Q: What is the target, and where does the binder sit on it?

A: The target is the endoribonuclease YbeY from Planctomycetota. The binder, a 112-residue nanobody, is modelled against a surface made of several helices and neighbouring loops. Every structure and binding outcome here is computed, not measured.

Q: Here is the target sequence: MLMKKNRKIVITNEQSHVEIIPSQIKKALELIPELDNFRLSIVYVDDAEISTFNERYLKHTGPTDVLSFPISSKEGELIVSAETALREATERKIDVQGEILLYTFHGVLHLLGYDDHSDEEYKEMHAIEKKLLEQLGYTWSWDD

And here is the starting nanobody: EVQLVESGGGLVQAGGSLRLSCVASGITLSTIRPAWYRQPPGNERDWVATIVKGSTEYADSVKGRFTVSRDNAKNTLYLQMNSLEPEDTATYYCWDLLNLIWGQGTLVTVSS

This is the structural model for those sequences.
Amino acid sequence: MLMKKNRKIVITNEQSHVEIIPSQIKKALELIPELDNFRLSIVYVDDAEISTFNERYLKHTGPTDVLSFPISSKEGELIVSAETALREATERKIDVQGEILLYTFHGVLHLLGYDDHSDEEYKEMHAIEKKLLEQLGYTWSWDD
Amino acid sequence: EVQLVESGGGLVQAGGSLRLSCVASGITLSTIRPAWYRQPPGNERDWVATIVKGSTEYADSVKGRFTVSRDNAKNTLYLQMNSLEPEDTATYYCWDLLNLIWGQGTLVTVSS
């Protein structure tokens, strides 16, 4: 008996710096079949709110682009700073919607067991992220 | 150019066995996290099996009947399918997240 696809993506917007387009984000995530049986919650927030989560749960100070919270092998949560995305996209003169997707993909790859602590792992994650964005029509240079 | 090419599909009676192959070119299979997916006729694709760093995982519906493996010398991923059931009828694909690439698929039809 074949198991039915059990993908569930819940998107919550808690900020007004960047327009969040849930249908665009959900469609972008369809490029990743590893999410087919995954329950994913994504919350888009400002720098102040992500800093609160970063300090409270990860014991780090200051804002960051994305935080990933695995719940199980098939369930996780992302907190994404749209304010950080706006600042970085403005500074680099690129499309902010692409930056939002970059942080979202980055968080998803962490939930799927990718890491960016070693140089090789970092390059692997960025290669995937670049290819995902290119398939969606975004192209730019990453200075990593 | 990176390619994944599946083969080994065909018509088989229930209770029979098939071995599918996925040959990779342009990339070394041992450096990626390959997986098998299947798409039953008229239905959504469904995960079958994954091999990651020597560890294997299977969908509940195929555990004990299917075995994923690889041959690094031949740059080939295998799916050994035993005790086939009509519900296993699908087009089988191999997938690589690192390169975001699907194979073309190979059709498996299990008759009762």
């Amino acid at each position: 008996m074949l198991m039915k696809k059990n993908r569930k993506i819940v998107i919550t917007n808690e900020q007004s710096h960047v327009e969040i387009i849930p249908s665009q984000i959900k469609k972008a995530l369809e490029l990743i079949p590893e999410l087919d049986n995954f329950r994913l919650s994504i919350v888009y927030v400002d720098d102040a709110e992500i800093s609160t989560f970063n300090e409270r749960y990860l014991k780090h100070t200051g804002p960051t682009d994305v935080l990933s919270f695995p719940i199980s092998s098939k369930e996780g949560e992302l907190i994404v700073s749209a304010e950080t995305a706006l600042r970085e996209a403005t500074e680099r003169k690129i499309d902010v919607q692409g930056e939002i997707l970059l942080y979202t993909f980055h968080g998803v790859l962490h939930l799927l067991g990718y890491d960016d602590h070693s140089d090789e792992e970092y390059k692997e994650m960025h290669a995937i992220e670049k290819k995902l964005l290119e398939q969606l029509g975004y192209t730019w240079s990453w200075d990593d | 150019e990176v390619q994944l090419v599946e083969s080994g599909g065909g018509l088989v009676q229930a209770g029979g066995s098939l071995r599918l192959s996925c040959v990779a070119s342009g990339i070394t299979l041992s450096t990626i996290r390959p997986a098998w997916y299947r798409q039953p006729p008229g239905n959504e694709r469904d995960w079958v099996a994954t091999i990651v760093k020597g560890s294997t995982e299977y969908a509940d519906s195929v555990k004990g009947r299917f075995t994923v493996s690889r041959d690094n010398a031949k740059n080939t991923l295998y799916l050994q399918m035993n005790s086939l059931e009509p519900e296993d009828t699908a087009t089988y694909y191999c997938w690589d997240l690192l390169n975001l690439i699907w194979g073309q698929g190979t059709l498996v039809t299990v008759s009762s």

How do the two meet?

A: Residues are numbered sequentially along each chain, without an antibody numbering scheme. The nanobody's CDR3 loop, through W95, L97, L98 and L100, lies across the target's P33, E34, Y114 and a helical stretch from E124 to Q135. R33 in CDR1 also rests on target Y114. From the framework, Y37, R45 and W102 gather around target P33, and R45 forms a salt bridge with target D36. This design is the initial baseline, and a candidate replaces the baseline only if it is predicted to bind better.

Q: Is the L97→V candidate a stronger binder than the baseline?

A: No, it is predicted to be weaker. In CDR3, L97 packs against the target's E34, Y114 and I128. With valine there is no reliable model of the complex, so its contacts are unknown. Valine is a carbon shorter and branches next to the backbone, so it probably fills that space less well.

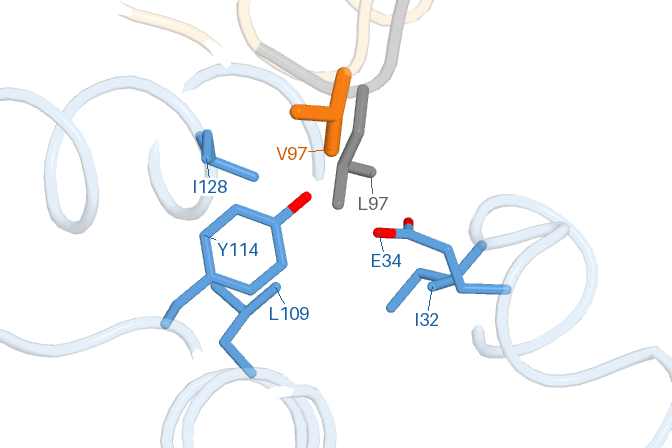
The L97→V edit near target E34, Y114 and I128, with the old side chain in gray, the new one in orange and target residues in blue. Each close-up shows one of several predicted models, with close polar atoms joined by dashes; a bond that most other predictions lack is treated as absent in the text.

Q: What happens to binding with L98→F?

A: It is predicted to go down. This CDR3 leucine lies against the target's E124 and I128, and the phenylalanine candidate does not settle into a dependable position. Both side chains are hydrophobic, which suggests that the trouble is the size or rigidity of the ring.

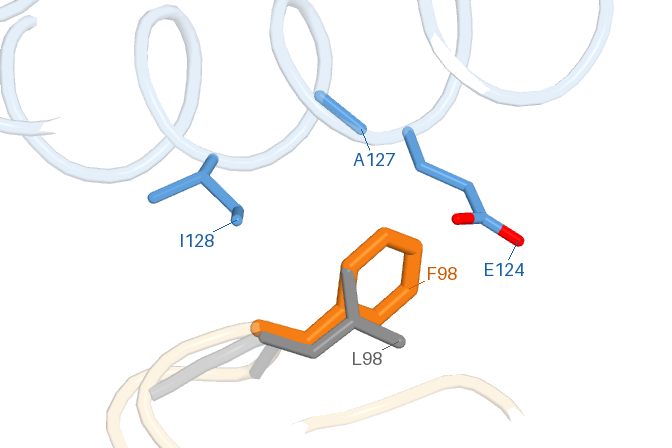
The L98→F edit beside target E124, A127 and I128.

Q: Give me a call on V52→I: keep, cut or indifferent?

A: Indifferent; predicted binding is flat, so valine stays. Neither side chain at this CDR2 position makes lasting contact with the target. Elsewhere, the binder's R33 gains a hydrogen bond to the backbone of target L112, and its R45 is no longer close to the like-charged target K5. Those shifts bring no clear benefit.

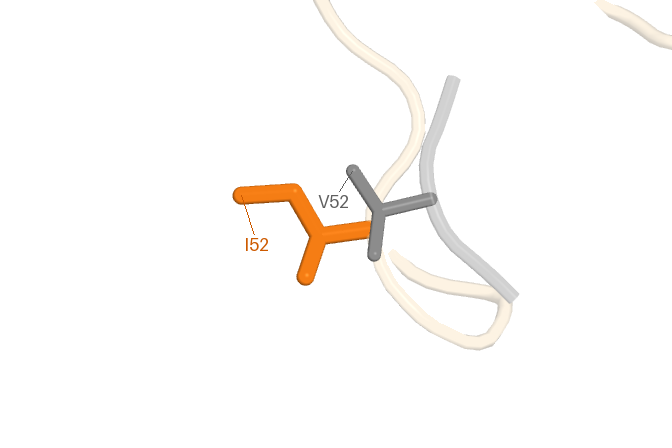
The V52→I edit, with no target residue near enough to draw.

Q: Is L98→Y a stronger or weaker binder than the baseline?

A: Weaker, by prediction. Leucine's packing on target E124 and I128 again gives way to an uncertain complex. Tyrosine adds a hydroxyl that could in principle bond to a glutamate, but it also loses ground, so an aromatic ring seems a poor fit against this helix.

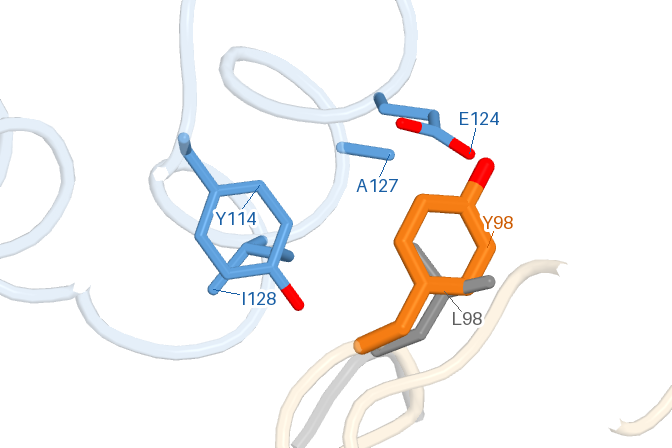
The L98→Y edit among target Y114, E124, A127 and I128.

Q: Does W95→M give a stronger binder?

A: No, the prediction is far weaker. W95, at the base of CDR3, packs on target P33 and hydrogen-bonds to target E34, and the methionine candidate cannot be placed with confidence. Tryptophan offers a broad ring for proline to lie against and an NH to donate a hydrogen bond. Methionine is hydrophobic but supplies neither.

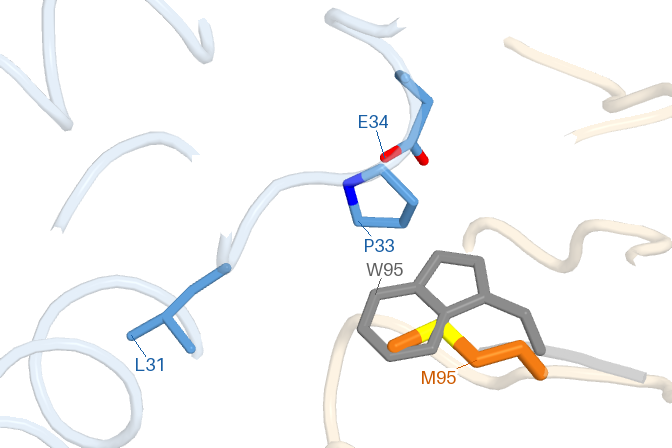
The W95→M edit next to target L31, P33 and E34.

Q: What happens to binding with R33→V?

A: It is expected to drop sharply. This CDR1 arginine rests on target Y114, and with valine no trustworthy bound arrangement emerges. Arginine's long chain and flat, charged tip suit an aromatic neighbour, whereas valine probably cannot reach as far.

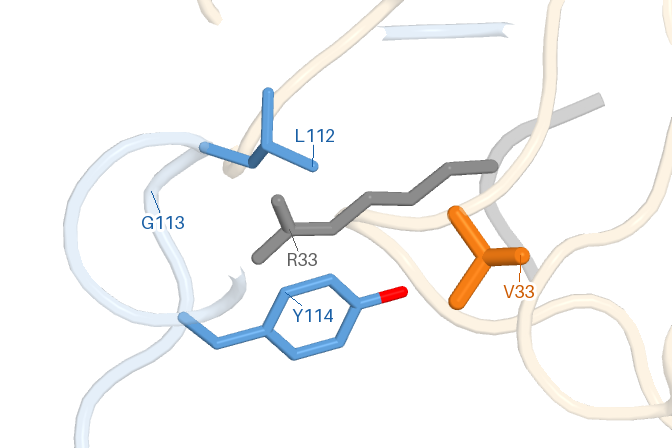
The R33→V edit by target L112, G113 and Y114.

Q: Keep, cut or indifferent on S55→D?

A: Indifferent; computed binding hardly moves, and serine stays. This CDR2 position has no persistent contact with the target as either residue, so the added negative charge apparently has nothing to pair with or clash against.

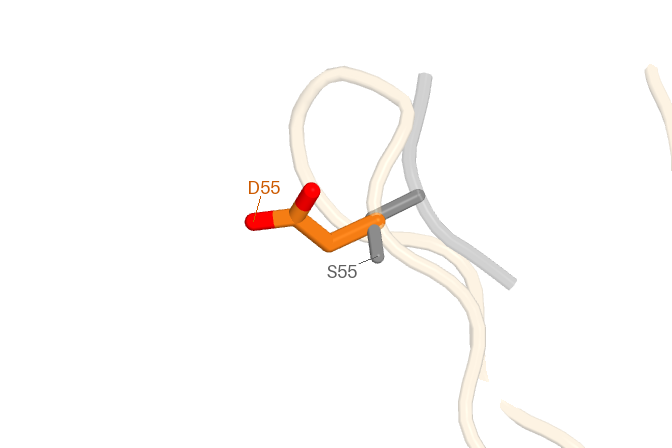
The S55→D edit, with no target residue within drawing range.

Q: Is L97→K stronger or weaker than the baseline?

A: Much weaker in the prediction. Leucine's contacts with target E34, Y114 and I128 are replaced by no convincing binding mode. Lysine might seem a good partner for target E34, but it would also bring a charge among largely nonpolar surfaces. Taken with valine, this suggests the site needs both leucine's reach and its hydrophobicity.

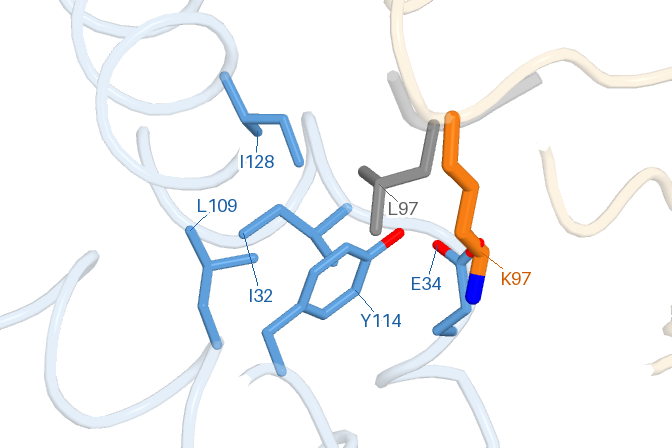
The L97→K edit, laid onto the earlier design's pose, near target E34, Y114 and I128.

Q: Is the R33→Y candidate a stronger binder?

A: No, it is modelled as far weaker. Arginine's contact with target Y114 has no clear successor, because the candidate's position on the target is uncertain. Since a large aromatic does as poorly as small valine, bulk alone seems insufficient. Arginine's charge, flexibility or hydrogen-bonding tip may be what counts.

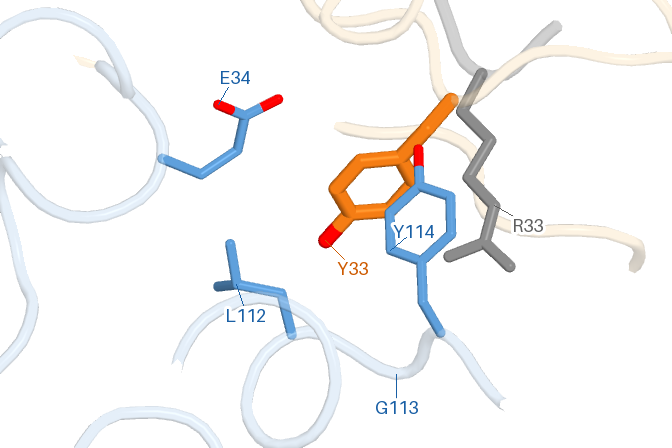
The R33→Y edit near target E34, L112, G113 and Y114.

Q: What does W95→H do to binding?

A: Predicted binding falls steeply, and no credible complex takes the place of the one in which tryptophan meets target P33 and E34. Histidine is aromatic and can donate a hydrogen bond, but it is smaller and more polar. With methionine also losing, the full tryptophan ring system appears to matter.

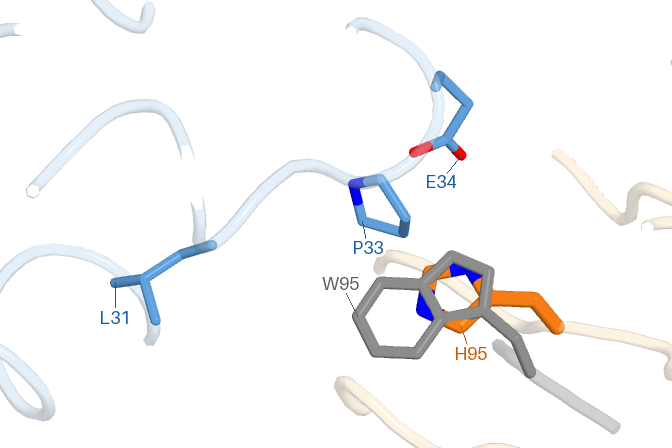
The W95→H edit alongside target L31, P33 and E34.

Q: What is your call on N99→E?

A: Indifferent; predicted binding is level, so asparagine stays. N99 in CDR3 only grazes target K131, while glutamate forms a salt bridge with it. A charge pair exposed to water often gains little, because both partners are already well solvated, and that may be the case here.

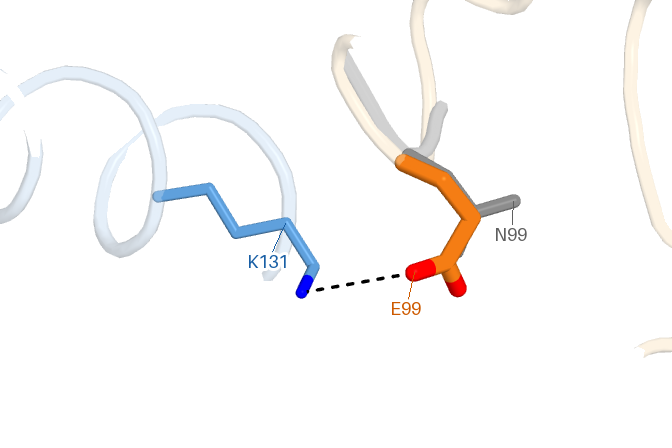
The N99→E edit beside target K131.

Q: Is N99→G stronger or weaker than the baseline?

A: Far weaker, as computed, and without a well-defined complex. Losing asparagine's faint touch on target K131 hardly explains that. Since glutamate is tolerated, a plausible reading is that glycine's flexibility loosens CDR3, whose neighbouring leucines need to stay in place.

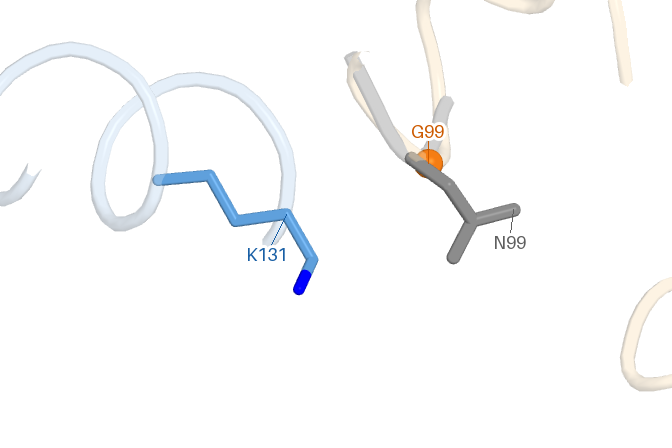
The N99→G edit near target K131.

Q: Is the P34→S candidate a stronger binder than the baseline?

A: Yes, it is predicted to be far stronger, and it becomes the baseline. Neither proline nor serine at this CDR1 position has a steady contact with the target, but the residues just before it gain contacts. The binder's S30 hydrogen-bonds to target E124, its T31 hydrogen-bonds to target E120, and its I32 packs on target Y114.

In the framework, E44 and R45 part from target K5, and R45 loses its salt bridge with target D36. Proline restricts the backbone and lacks an amide hydrogen, so replacing it probably lets CDR1 take a shape that meets the target.

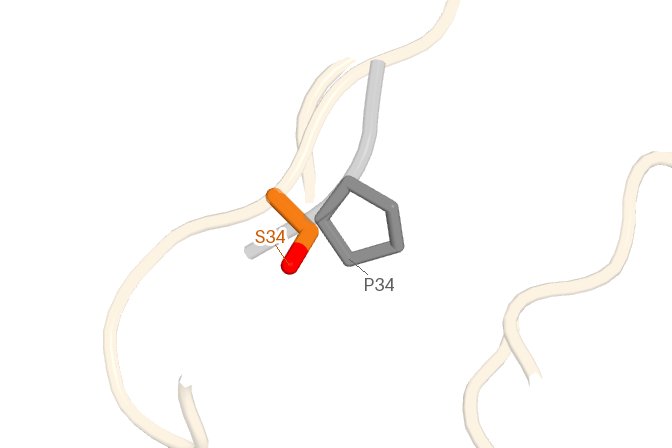
The P34→S edit, with no target residue close enough to show.

Q: What happens to binding with S30→T?

A: It is predicted to go down, so S30 stays. Threonine preserves this CDR1 position's hydrogen bond to target E124, and the binder's R45 even regains its salt bridge with target D36. The contacts do not explain the loss, though the extra methyl group may sit awkwardly in the loop.

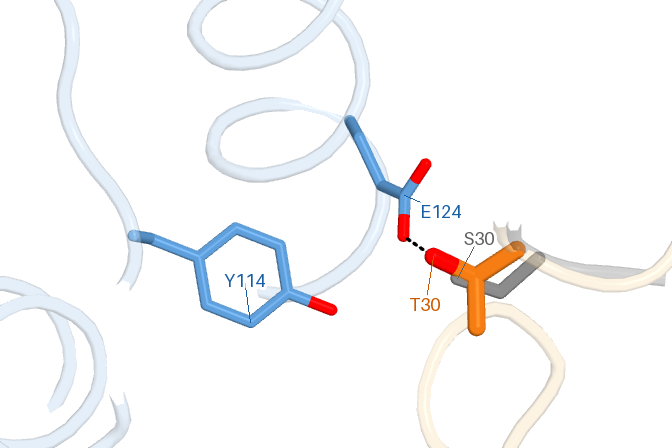
The S30→T edit by target Y114 and E124.

Q: Give me a call on G54→D: keep, cut or indifferent?

A: Keep; predicted binding improves, and the baseline now carries P34→S/G54→D. Neither glycine nor aspartate at this CDR2 position holds a contact with the target, so the gain has no direct explanation. Aspartate is common in tight turns and might steady the loop that holds the binder's K53, but that is conjecture.

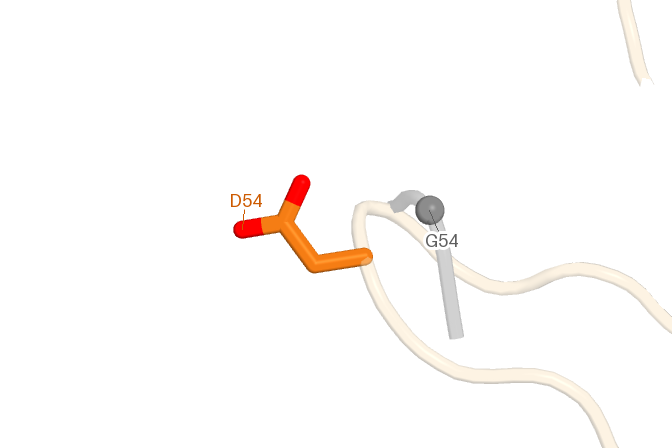
The G54→D edit, with no target residue near enough to appear.

Q: Is I32→D stronger or weaker than the baseline?

A: Much weaker, the models predict. The binder's I32, in CDR1, packs on target Y114, E121 and E124. Aspartate still touches Y114 but puts a negative charge close to E124. Hydrogen bonds disappear between binder S30 and target E124, binder T31 and target E120, and binder K53 and the backbone of target G113.

The binder's L98 picks up target I128 and its N99 bonds to target K131, without making up the difference. Repulsion from the acidic patch probably unseats CDR1.

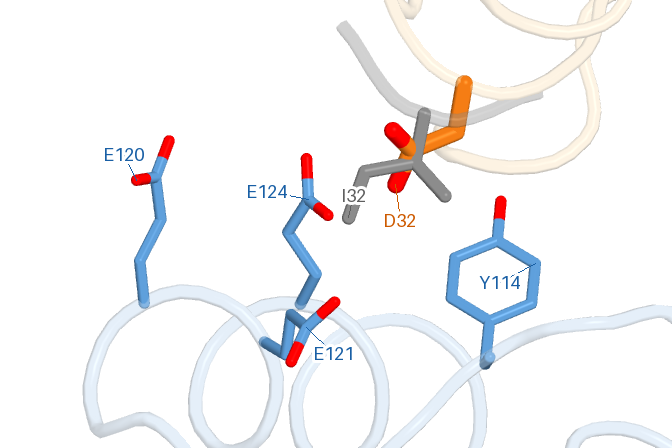
The I32→D edit among target Y114, E120, E121 and E124.

Q: Does L98→P give a stronger binder?

A: No, predicted binding is far weaker. In this baseline, leucine packs on target E124, while proline touches both E124 and I128. The binder's E44 also reaches target M3 and its E57 hydrogen-bonds to target S73, but its T31 loses the bond to target E120. Added contacts need not mean a better fit: proline may distort CDR3 and shift the binder. Like the aromatics, it lacks leucine's flexible, branched shape.

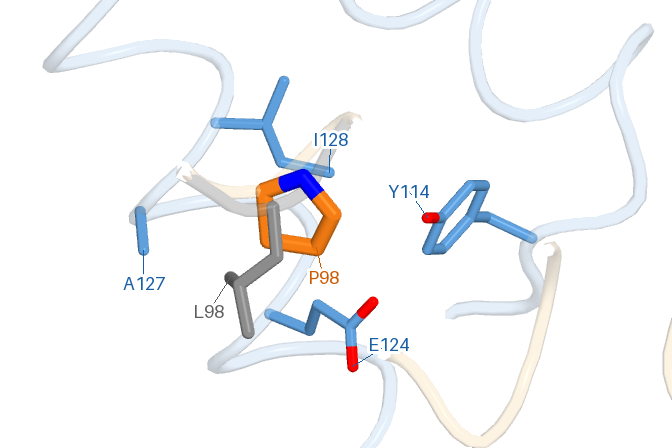
The L98→P edit near target Y114, E124, A127 and I128.

Q: What happens to binding with E57→N?

A: It is expected to go down, so E57 stays. This CDR2 glutamate brushes target S73 and K74, whereas asparagine keeps no regular contact. The shorter, neutral side chain may give up a loose attraction to the lysine, although so light a contact is thin evidence.

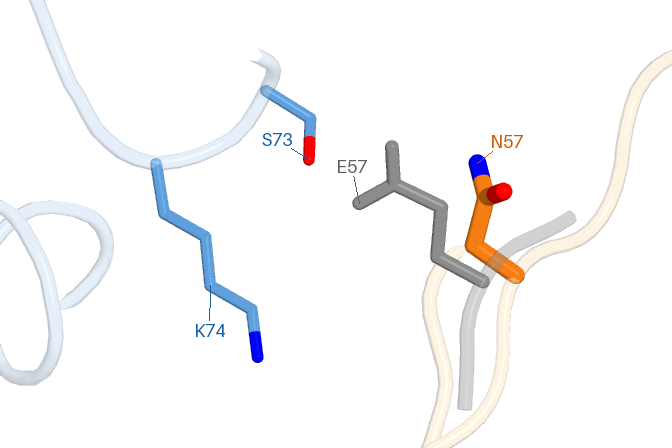
The E57→N edit beside target S73 and K74.

Q: Which design comes out best overall?

A: The P34→S/G54→D design, which has a confidently modelled interface and is predicted to bind far better than the starting nanobody. Its sequence is: EVQLVESGGGLVQAGGSLRLSCVASGITLSTIRSAWYRQPPGNERDWVATIVKDSTEYADSVKGRFTVSRDNAKNTLYLQMNSLEPEDTATYYCWDLLNLIWGQGTLVTVSS

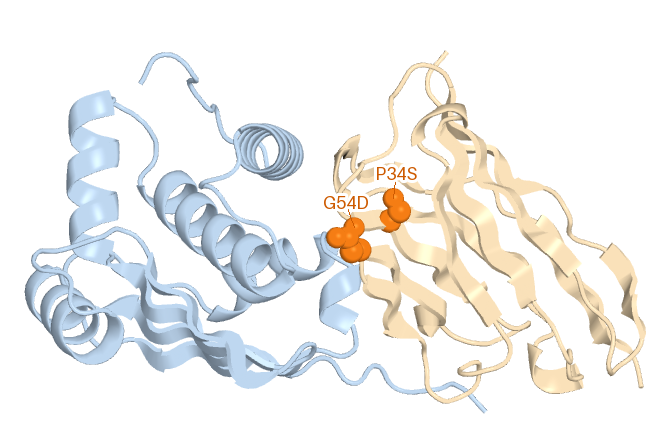
The whole final complex, with the target in pale blue, the binder in pale orange and the side chains that differ from the start as orange spheres.

Q: What does this target want from a binder?

A: The predictions favor a hydrophobic CDR3. That means tryptophan at binder position 95 against target P33 and E34, leucine at 97 against target E34 and I128, and leucine at 98 against target E124. In CDR1, they favor arginine at 33, which lies on target Y114 and bonds to the backbone of target L112. The binder's L100 and its framework residues Y37, R45, W47 and W102 extend the interface, though no edit tests them.

At the target's acidic E120, E121 and E124, the models favor hydrogen-bond donors and nonpolar packing, supplied by the binder's S30, T31 and I32, with its K53 forming a salt bridge to E121. They also prefer glutamate at binder position 57, near target K74. Both predicted gains, serine at 34 and aspartate at 54, come from binder positions with no steady target contact, which suggests that loop shape deserves close attention.

On the binder, the predictions argue against threonine at 30, a negative charge at 32, valine or tyrosine at 33, smaller side chains at 95, a shorter or charged one at 97, rings at 98 and glycine at 99.